A surface that sets exposed methionines and prolines among charged side chains poses a double chemical problem: a binder must cover the nonpolar groups while leaving each nearby charge paired or solvated. The site studied here, on a bacterial DUF1858 domain-containing protein, was of this kind, and a series of antibody Fv variants was ranked against it. All structures and binding effects were model predictions, and experiments might show otherwise.

Target sequence: MTEAEIRGSTTIVELLKRYPDGRAARLMSDLNWACAHCGGAFHEPLTMAAKRHARDPMAVLHAFRALEQGGPSPDQVEAARRMVE

Starting Fv: VH: QITLKESGPTLVKPTQTLTLTCTVSGFSLTGSYVNWIRQPPGKALEWLGVIFADGGKGYNAAFMSRLTITKDNSKNQVVLTMNNMDPVDTATYYCARDEFLGDSLVFGYWGQGTLVTVSS VL: DIQMTQSPSSLSASVGDRVTITCKASQDIYSFLAWYQQKPGKAPKLLIYDASSRHTGVPDRFSGSGYGTDFTFTISSLQPEDIATYFCQQYLTLHWTFGQGTKLEIK

Predicted starting complex, target first:
């Protein structure tokens, strides 16, 4: 848990490796990010991936942190999926 | 040590296309993002756009129709092309590299800038 | 777009004075706020990131605070070399935006 704290600097590939049961990949799909981690974006930091997809990086970070606790909730997914300008 | 240096013409006539090159050293373009930012004389900085490590691009919507950013990873060069220049585009143009600090990116590394004057 | 509004636009102070500059964001940006120093004819230099963290090599007299929409930048004891324009910048979204700047003069 302490070792596994997800930060803005945590990379996409690191998230995928951390959750081999596919929960991180499913969350990325729920955020409409599936194509990003199939390309050259594997080494992209989480908060930069969020910005690149026009998402609130804090909402994204909270959603991914919830994976360890059996989340994210539907409200957390919606917050992370909402576009910001 | 990380450096960025802008080069290109300093005088452009209205309607012409501006091409600026940012030459980088001390880091790889395959692992970093490079931004173009300008500053009209006496005015605020304006972010123009970014080219990502994988070659993807993001542009300021106000410039999107006339702005192109490209790069050549092997030459350590990032190129800004801006069409249909106007005197209001007179500014110092900077390239800047992201620095990941805390939980996100800030502009920790800047080139010295190059003044581009657009006049008839 | 997230608009950043700085106050004041210019400021005159004496060596040794405490200087305070504020920045307001048009929406919640959490702590995704940076402060830059720009001396005449030079590129901006990053001073503060994450609203309150000093960048490497930045003297202790420079500090920042705030969260959400209201942010403050402080120079605790103004030095002659601190003559510059200071900018805030939000980096919550990809369209990065800057405050209009505060021109700081001595005397």
């Amino acid at each position: 848990m302490t070792e596994a704290e997800i930060r803005g600097s945590t990379t996409i590939v690191e998230l995928l490796k951390r959750y081999p049961d596919g929960r991180a990949a499913r969350l990325m799909s729920d955020l409409n990010w599936a194509c990003a981690h199939c390309g050259g974006a594997f080494h992209e930091p989480l908060t930069m991936a969020a910005k690149r997809h026009a998402r609130d990086p804090m909402a994204v970070l909270h959603a991914f942190r919830a994976l360890e606790q059996g989340g994210p909730s539907p409200d957390q997914v919606e917050a992370a999926r909402r576009m910001v300008e | 040590q990380i450096t960025l240096k802008e080069s290109g013409p300093t005088l452009v006539k209205p309607t012409q296309t501006l091409t600026l090159t940012c030459t980088v050293s001390g880091f790889s373009l395959t692992g970093s993002y490079v931004n173009w930012i300008r500053q009209p004389p006496g005015k605020a900085l304006e972010w123009l756009g970014v080219i990502f490590a994988d070659g993807g691009k993001g542009y300021n919507a106000a410039f999107m129709s006339r702005l192109t950013i490209t790069k050549d990873n092997s030459k350590n060069q990032v190129v800004l092309t801006m069409n249909n220049m106007d005197p209001v585009d007179t500014a110092t143009y900077y390239c800047a590299r992201d620095e990941f600090l805390g939980d996100s990116l800030v502009f920790g590394y800047w080139g010295q800038g190059t003044l581009v004057t657009v006049s008839s | 777009d997230i608009q950043m509004t700085q106050s004041p636009s210019s400021l005159s102070a004496s060596v040794g004075d405490r200087v305070t500059i504020t920045c307001k964001a048009s929406q919640d940006i959490y702590s995704f706020l940076a402060w830059y120093q720009q001396k005449p004819g030079k590129a901006p230099k990053l001073l503060i990131y994450d609203a309150s963290s000093r960048h490497t090599g930045v003297p202790d007299r420079f500090s920042g605070s705030g969260y959400g929409t209201d942010f403050t930048f402080t120079i605790s004891s103004l030095q002659p070399e601190d003559i510059a324009t200071y900018f805030c910048q939000q980096y919550l979204t990809l369209h990065w935006t800057f405050g209009q700047g505060t021109k700081l003069e001595i005397k």

Numbering ran sequentially along each chain. Antibody residues are marked VH or VL, and unmarked residues belong to the target. Each step was made on, and compared with, the best design so far, termed the reference.

## Step 1: VH Leu105

VH p.Leu105Arg replaced a CDR-H3 leucine that lay against the target's helical Met48. It was a large loss for predicted binding, and the reference stood. No reliable pose emerged, but a long, positive side chain may have been hard to accommodate near Lys51.

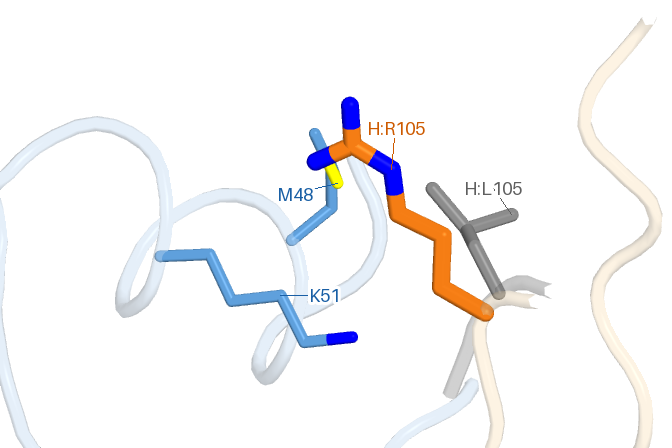
VH p.Leu105Arg laid onto the reference pose, with the old side chain gray, the new one orange, and target Met48 and Lys51 blue. Here and below, any dashes link polar atoms that lie close in one sampled model; only those that persist from model to model count as bonds in the text.

## Step 2: VH Asp103 and VL Phe32

VH p.Asp103Thr + VL p.Phe32Leu altered a CDR-H3 aspartate, hydrogen-bonded to the Gly8 backbone and through its own backbone to Thr47, and a CDR-L1 ring covering Pro57 and Met58. When the pair was introduced, predicted binding declined sharply, and neither was kept. The complex could not be modelled with confidence, and the effects of the lost charge and lost ring could not be separated.

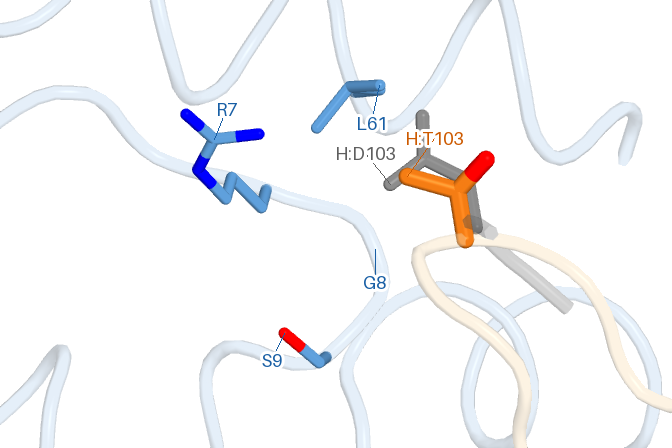
VH p.Asp103Thr laid onto the reference pose, beside target Arg7, Gly8, Ser9 and Leu61.

## Step 3: VH Gly56

VH p.Gly56Asp added a carboxylate where a CDR-H2 glycine grazed Arg52. The result was poorer predicted binding, so glycine stayed. No dependable pose was obtained; the loop may have needed glycine's compactness or backbone freedom.

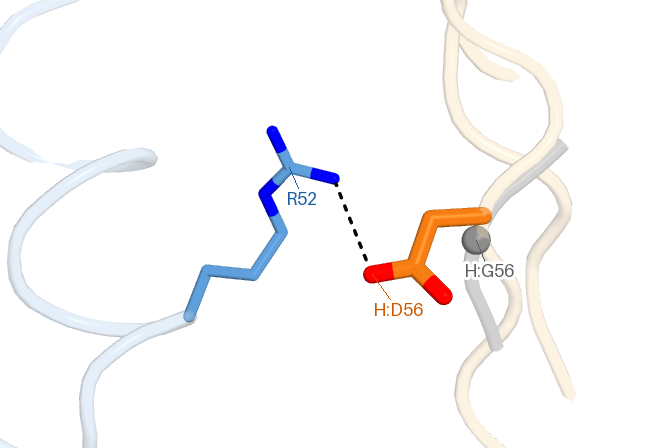
VH p.Gly56Asp near target Arg52.

## Step 4: VH Phe52 and VH Asp103

VH p.Phe52Ser + VH p.Asp103Tyr changed the CDR-H2 ring resting on Met48 and Arg52, along with the aspartate bonded to Gly8 and Thr47. The combination was a heavy loss for predicted binding and was discarded. Its placement was uncertain, and either uncovering Met48 or crowding the Gly8 loop could have contributed.

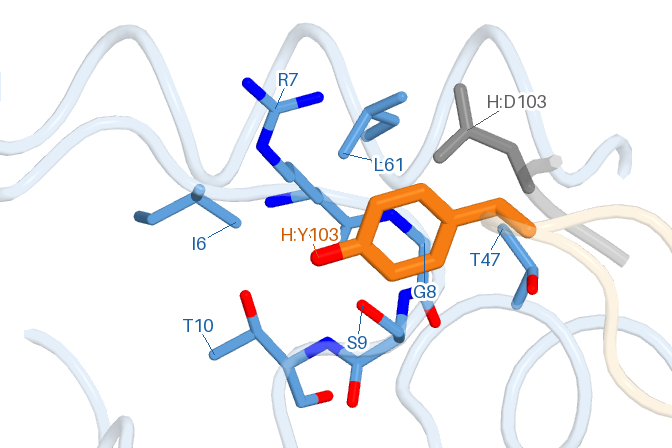
VH p.Asp103Tyr laid onto the reference pose, near target Ile6 to Thr10, Thr47 and Leu61.

## Step 5: VH Leu105

VH p.Leu105Ser substituted a small polar residue for the leucine on Met48. With it, predicted binding improved, and the variant became the reference. The serine only brushed Met48 and Lys51, but VH Phe100 now reached Met48, and VH Gly102 formed backbone-to-backbone hydrogen bonds with Gly8 and Ser9. Contacts lapsed between VH Asp54 and Gly40, VH Phe100 and Gly8, and VL Asp1 and Glu85. A residue smaller than leucine or arginine probably let CDR-H3 settle more favorably.

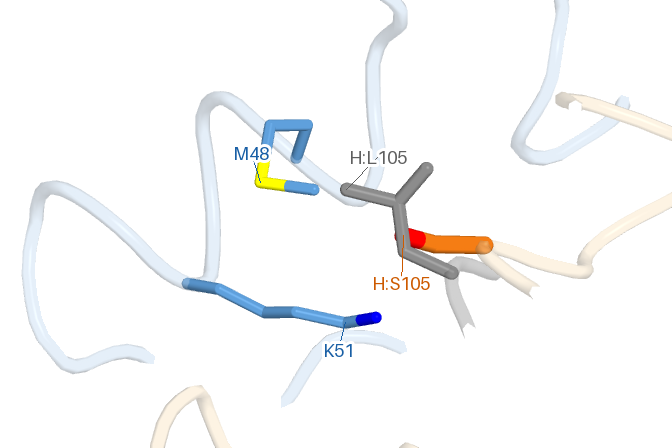
VH p.Leu105Ser beside target Met48 and Lys51.

## Step 6: VL Ser31

VL p.Ser31Tyr enlarged a CDR-L1 serine that had no persistent target contact. The outcome was improved predicted binding, and the replacement was carried forward. The tyrosine lay against Met58, plausibly extending the aromatic cover that VL Tyr30 and VL Phe32 gave this polarizable side chain.

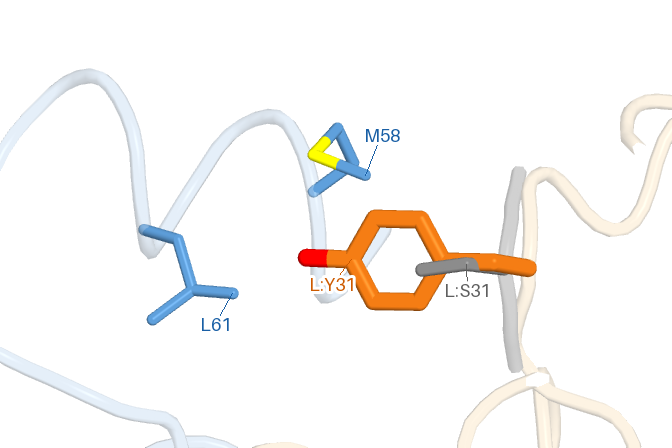
VL p.Ser31Tyr beside target Met58 and Leu61.

## Step 7: VH Lys57 and VL Tyr91

VH p.Lys57Thr + VL p.Tyr91Thr changed a CDR-H2 lysine without a regular target partner and a CDR-L3 tyrosine whose backbone hydrogen-bonded to Lys51. Together they were a large loss for predicted binding and were set aside. Neither threonine engaged the target consistently. VH Phe52 and VH Phe100 left Met48, although the VH Asp103 backbone gained a bond to Thr47. Uncovering the methionine may have been costly, but this step could not assign the cause to either replacement.

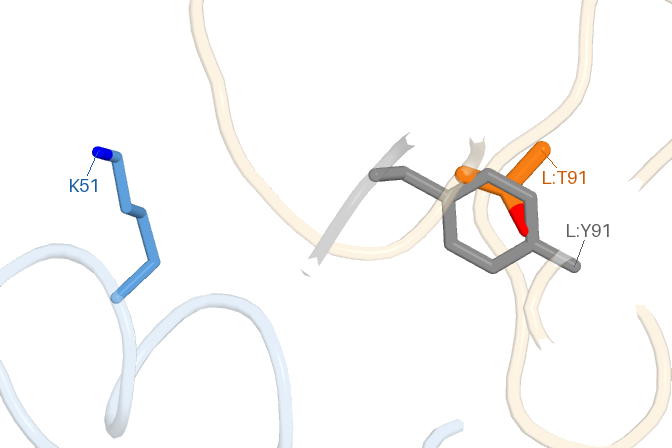
VL p.Tyr91Thr in the paired variant, near target Lys51.

## Step 8: VL Tyr91

VL p.Tyr91Thr alone replaced the tyrosine bonded to Lys51. When it entered the reference, predicted binding fell steeply, so tyrosine was retained. The backbone bond survived and VH Asp103 again bonded to Thr47, but VL Phe32 lost Pro57. The tyrosine ring therefore seemed to support neighboring binder residues, and its removal could have sufficed to explain the preceding result.

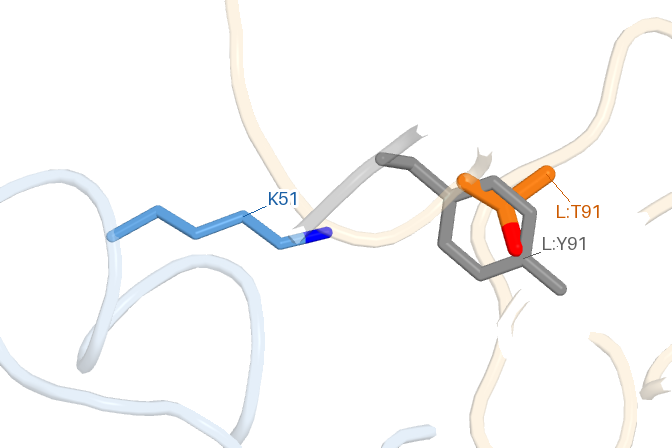
VL p.Tyr91Thr alone, near target Lys51.

## Step 9: VH Lys57 and VL Trp96

VH p.Lys57Thr + VL p.Trp96Thr replaced the unengaged lysine and a CDR-L3 tryptophan that touched Met48. The net effect was better predicted binding, and both joined the reference. Neither threonine held a target contact, while VH Phe100 gained one with Thr47. Relief of crowding was conceivable, but the contacts explained little, and neither replacement could be credited alone.

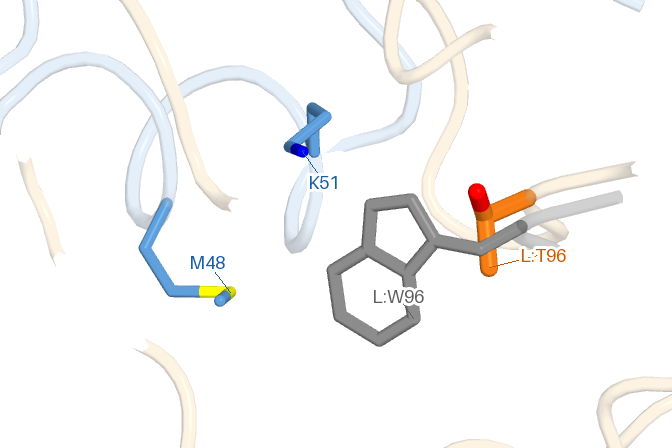
VL p.Trp96Thr near target Met48 and Lys51.

## Step 10: VH Asp54

VH p.Asp54Tyr replaced the CDR-H2 aspartate salt-bridged to Arg52. It was a loss for predicted binding and was not adopted. The tyrosine leaned on Arg52, and a separate bridge from VL Asp50 to Arg7 disappeared. Ring packing apparently did not repay the lost charge pairing.

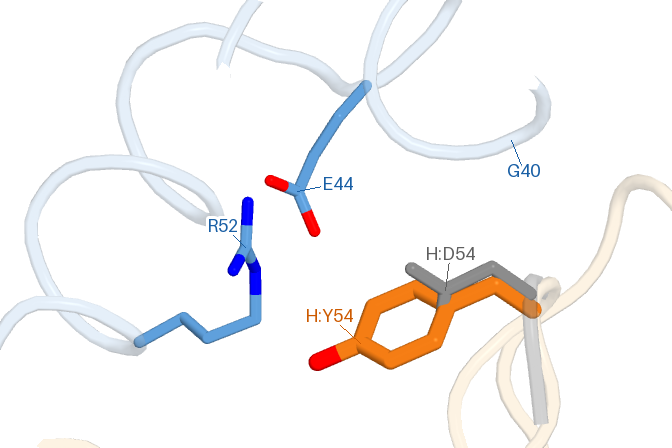
VH p.Asp54Tyr among target Gly40, Glu44 and Arg52.

## Step 11: VL Phe32 and VL Leu94

VL p.Phe32Glu + VL p.Leu94Asn put polar groups in place of the ring over Pro57 and Met58 and a CDR-L3 leucine alongside Lys51. When both were introduced, modelled binding deteriorated greatly, leaving the reference unchanged. No trustworthy pose was available, though lost nonpolar packing at either position was a reasonable explanation.

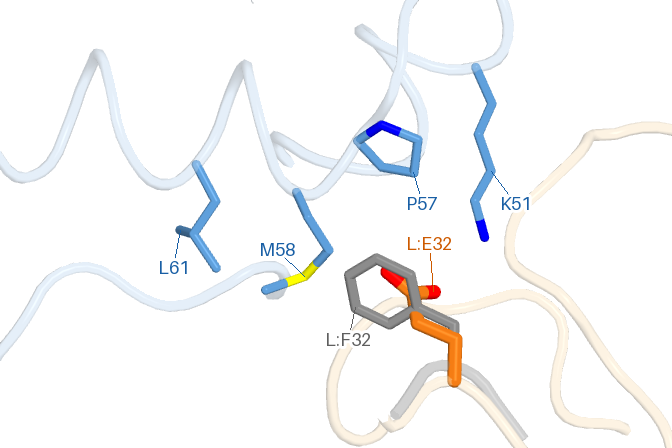
VL p.Phe32Glu near target Lys51, Pro57, Met58 and Leu61.

## Step 12: VL Thr93

VL p.Thr93Val exchanged hydroxyl for methyl on a CDR-L3 residue that skimmed Lys51 and Glu85. On balance, predicted binding was essentially unaffected, and threonine stayed. Valine rested against the terminal Glu85, suggesting that this position accepted either of these similarly sized residues.

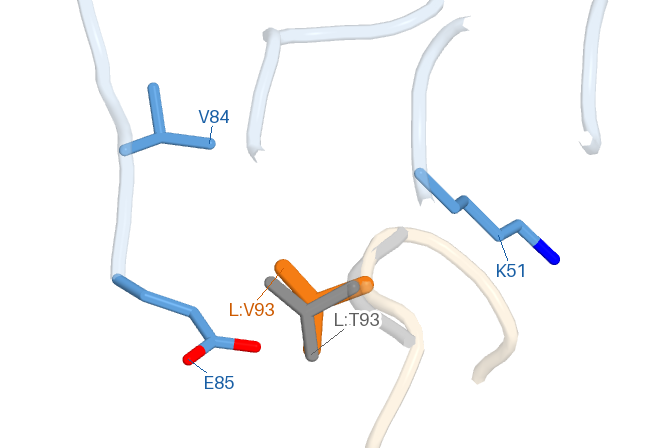
VL p.Thr93Val near target Lys51, Val84 and Glu85.

## Step 13: VL Leu94

VL p.Leu94Ser shortened the leucine lying along Lys51. This was a major loss for predicted binding and was rejected. Serine still touched Lys51 and hydrogen-bonded to its backbone; elsewhere, VH Asp54 met Gly40 and VL Tyr30 lost its packing against Asp56. The added bond probably could not replace leucine's cover of the lysine's hydrocarbon stem.

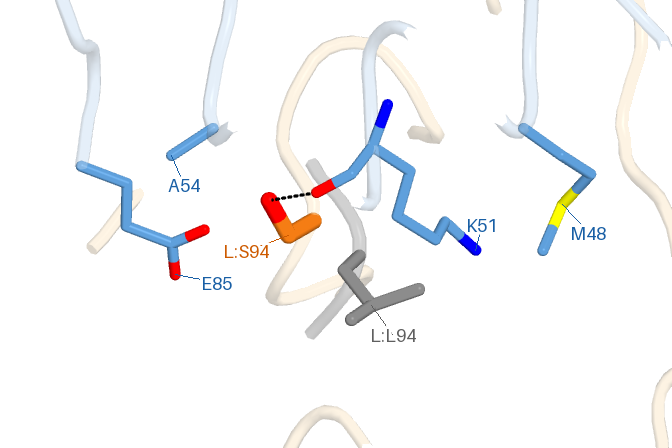
VL p.Leu94Ser among target Met48, Lys51, Ala54 and Glu85.

## Step 14: VH Asp103

VH p.Asp103Thr removed an aspartate that by now formed salt bridges with Arg7 and Arg65, bonded to the Gly8 backbone and touched Leu61. On its introduction, predicted binding dropped sharply, and aspartate was kept. Threonine made only a backbone bond to Thr47, while VH Tyr33 lost Pro45 and VH Phe100 lost Ser9 and Thr47. The carboxylate appeared to anchor CDR-H3 against the arginines.

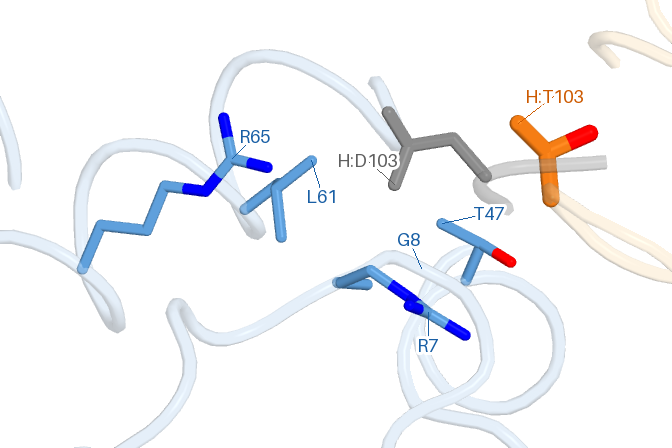
VH p.Asp103Thr among target Arg7, Gly8, Thr47, Leu61 and Arg65.

## Step 15: VH Ser104 and VL Leu94

VH p.Ser104Lys + VL p.Leu94Lys replaced a CDR-H3 serine in glancing contact with Thr47 and the leucine on Lys51. The result was far poorer predicted binding, and neither was retained. The pose remained unresolved; added bulk or repulsion from the target's basic residues may have been responsible.

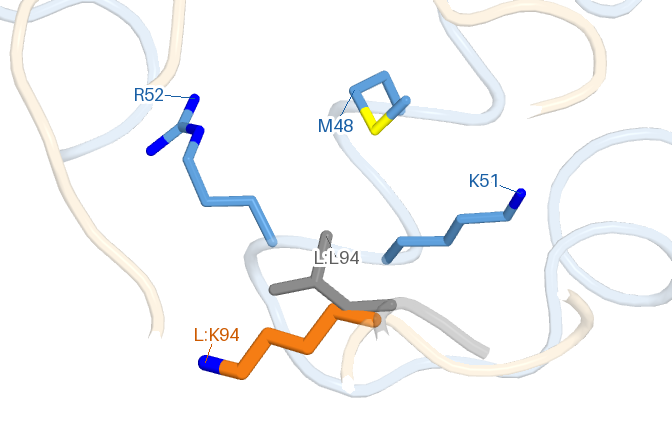
VL p.Leu94Lys near target Met48, Lys51 and Arg52.

## Step 16: VL Tyr30

VL p.Tyr30Ala truncated a CDR-L1 tyrosine that hydrogen-bonded to Asp56 and lay across it and Met58. The replacement was a loss for predicted binding and was dropped. Alanine scarcely reached Met58, and VH Phe100 lost Thr47. The missing ring, hydroxyl or both likely accounted for the decline.

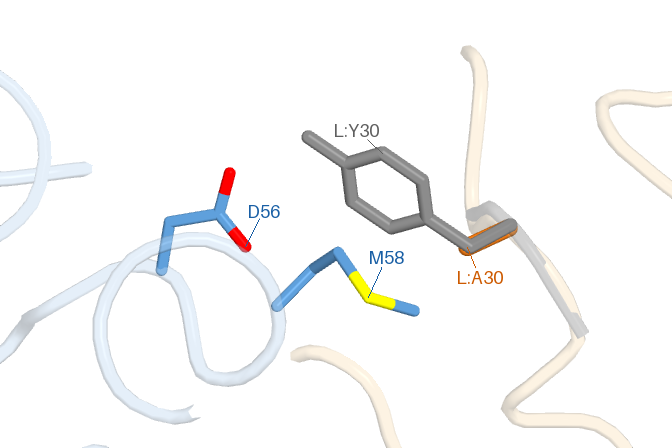
VL p.Tyr30Ala beside target Asp56 and Met58.

## Step 17: VH Ser104

VH p.Ser104Phe placed a ring where serine had lightly touched Thr47. When it was introduced, predicted binding declined, so serine remained. Phenylalanine contacted Thr47 and Pro57, and VH Asp54 and VH Asp103 also gained contacts. However, hydrogen bonds from VH Tyr33 to Glu44 and VH Gly102 to Gly8 were lost, as was VH Phe100 packing at Thr47. The ring seemingly displaced better interactions than it supplied.

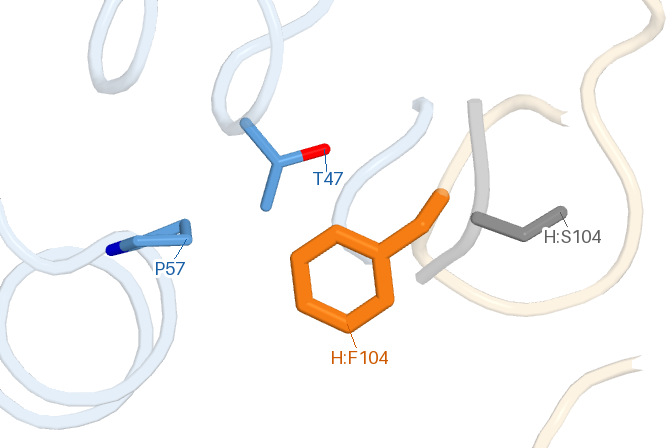
VH p.Ser104Phe beside target Thr47 and Pro57.

## Step 18: VH Phe100 and VL Tyr30

VH p.Phe100Glu + VL p.Tyr30Phe changed the CDR-H3 ring spanning Ser9, Pro45, Thr47 and Met48, and the tyrosine at Asp56 and Met58. The outcome was much poorer predicted binding, and the reference stood. In a shifted pose, the glutamate found no stable target partner and VL Phe30 kept only Met58. VH Asp103 gained bonds to Thr47 and Lys51, and VH Ser104 met Pro45, but VH Tyr33 left Pro45 and VH Gly102 lost its backbone pairing. Charge on a largely nonpolar patch was a plausible cause, although neither replacement was tested alone.

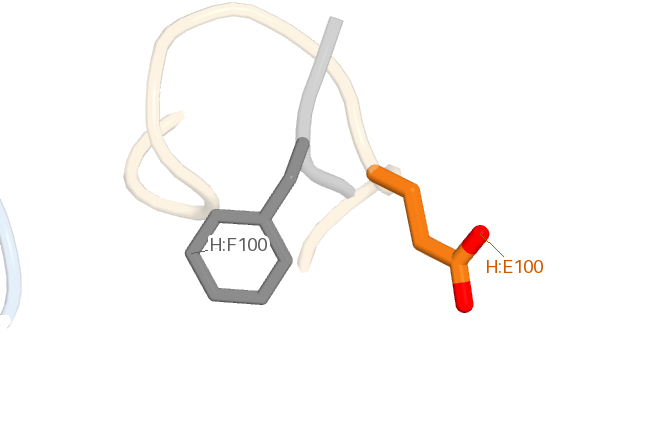
VH p.Phe100Glu, with the reference laid onto the variant's pose and no target residue near enough to draw.

## The preferred design and its interface

The best design combined VH p.Lys57Thr + VH p.Leu105Ser + VL p.Ser31Tyr + VL p.Trp96Thr. It ranked far above the start in predicted binding, and its interface was modelled with confidence.

Final Fv: VH: QITLKESGPTLVKPTQTLTLTCTVSGFSLTGSYVNWIRQPPGKALEWLGVIFADGGTGYNAAFMSRLTITKDNSKNQVVLTMNNMDPVDTATYYCARDEFLGDSSVFGYWGQGTLVTVSS VL: DIQMTQSPSSLSASVGDRVTITCKASQDIYYFLAWYQQKPGKAPKLLIYDASSRHTGVPDRFSGSGYGTDFTFTISSLQPEDIATYFCQQYLTLHTTFGQGTKLEIK

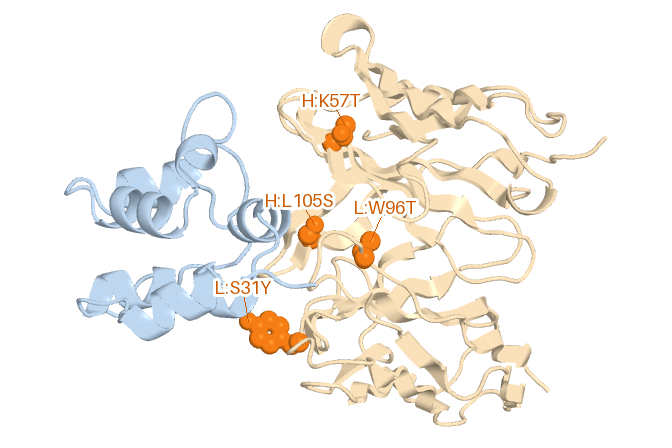
The whole final complex, with the target pale blue, the binder pale orange and side chains differing from the start as orange spheres.

The predictions favored aromatic cover over the target's methionines and prolines: VH Tyr33, VH Phe52 and VH Phe100 around Pro45 and Met48, and VL Tyr30, VL Tyr31 and VL Phe32 around Pro57 and Met58. They also favored carboxylates facing the arginines, with VH Asp103 at Arg7 and Arg65 and VH Asp54 at Arg52. Beside Lys51 they preferred the nonpolar VL Leu94 and the ring of VL Tyr91.

Small residues fared best at VH positions 56, 104 and 105, the latter two perhaps leaving VH Gly102 free to pair with the target backbone. The changes to avoid, on these predictions, were adding bulk or charge at those small positions, neutralizing the paired aspartates, and making the side chains at VL positions 91 and 94 small and polar, even where a hydrogen bond was kept or gained.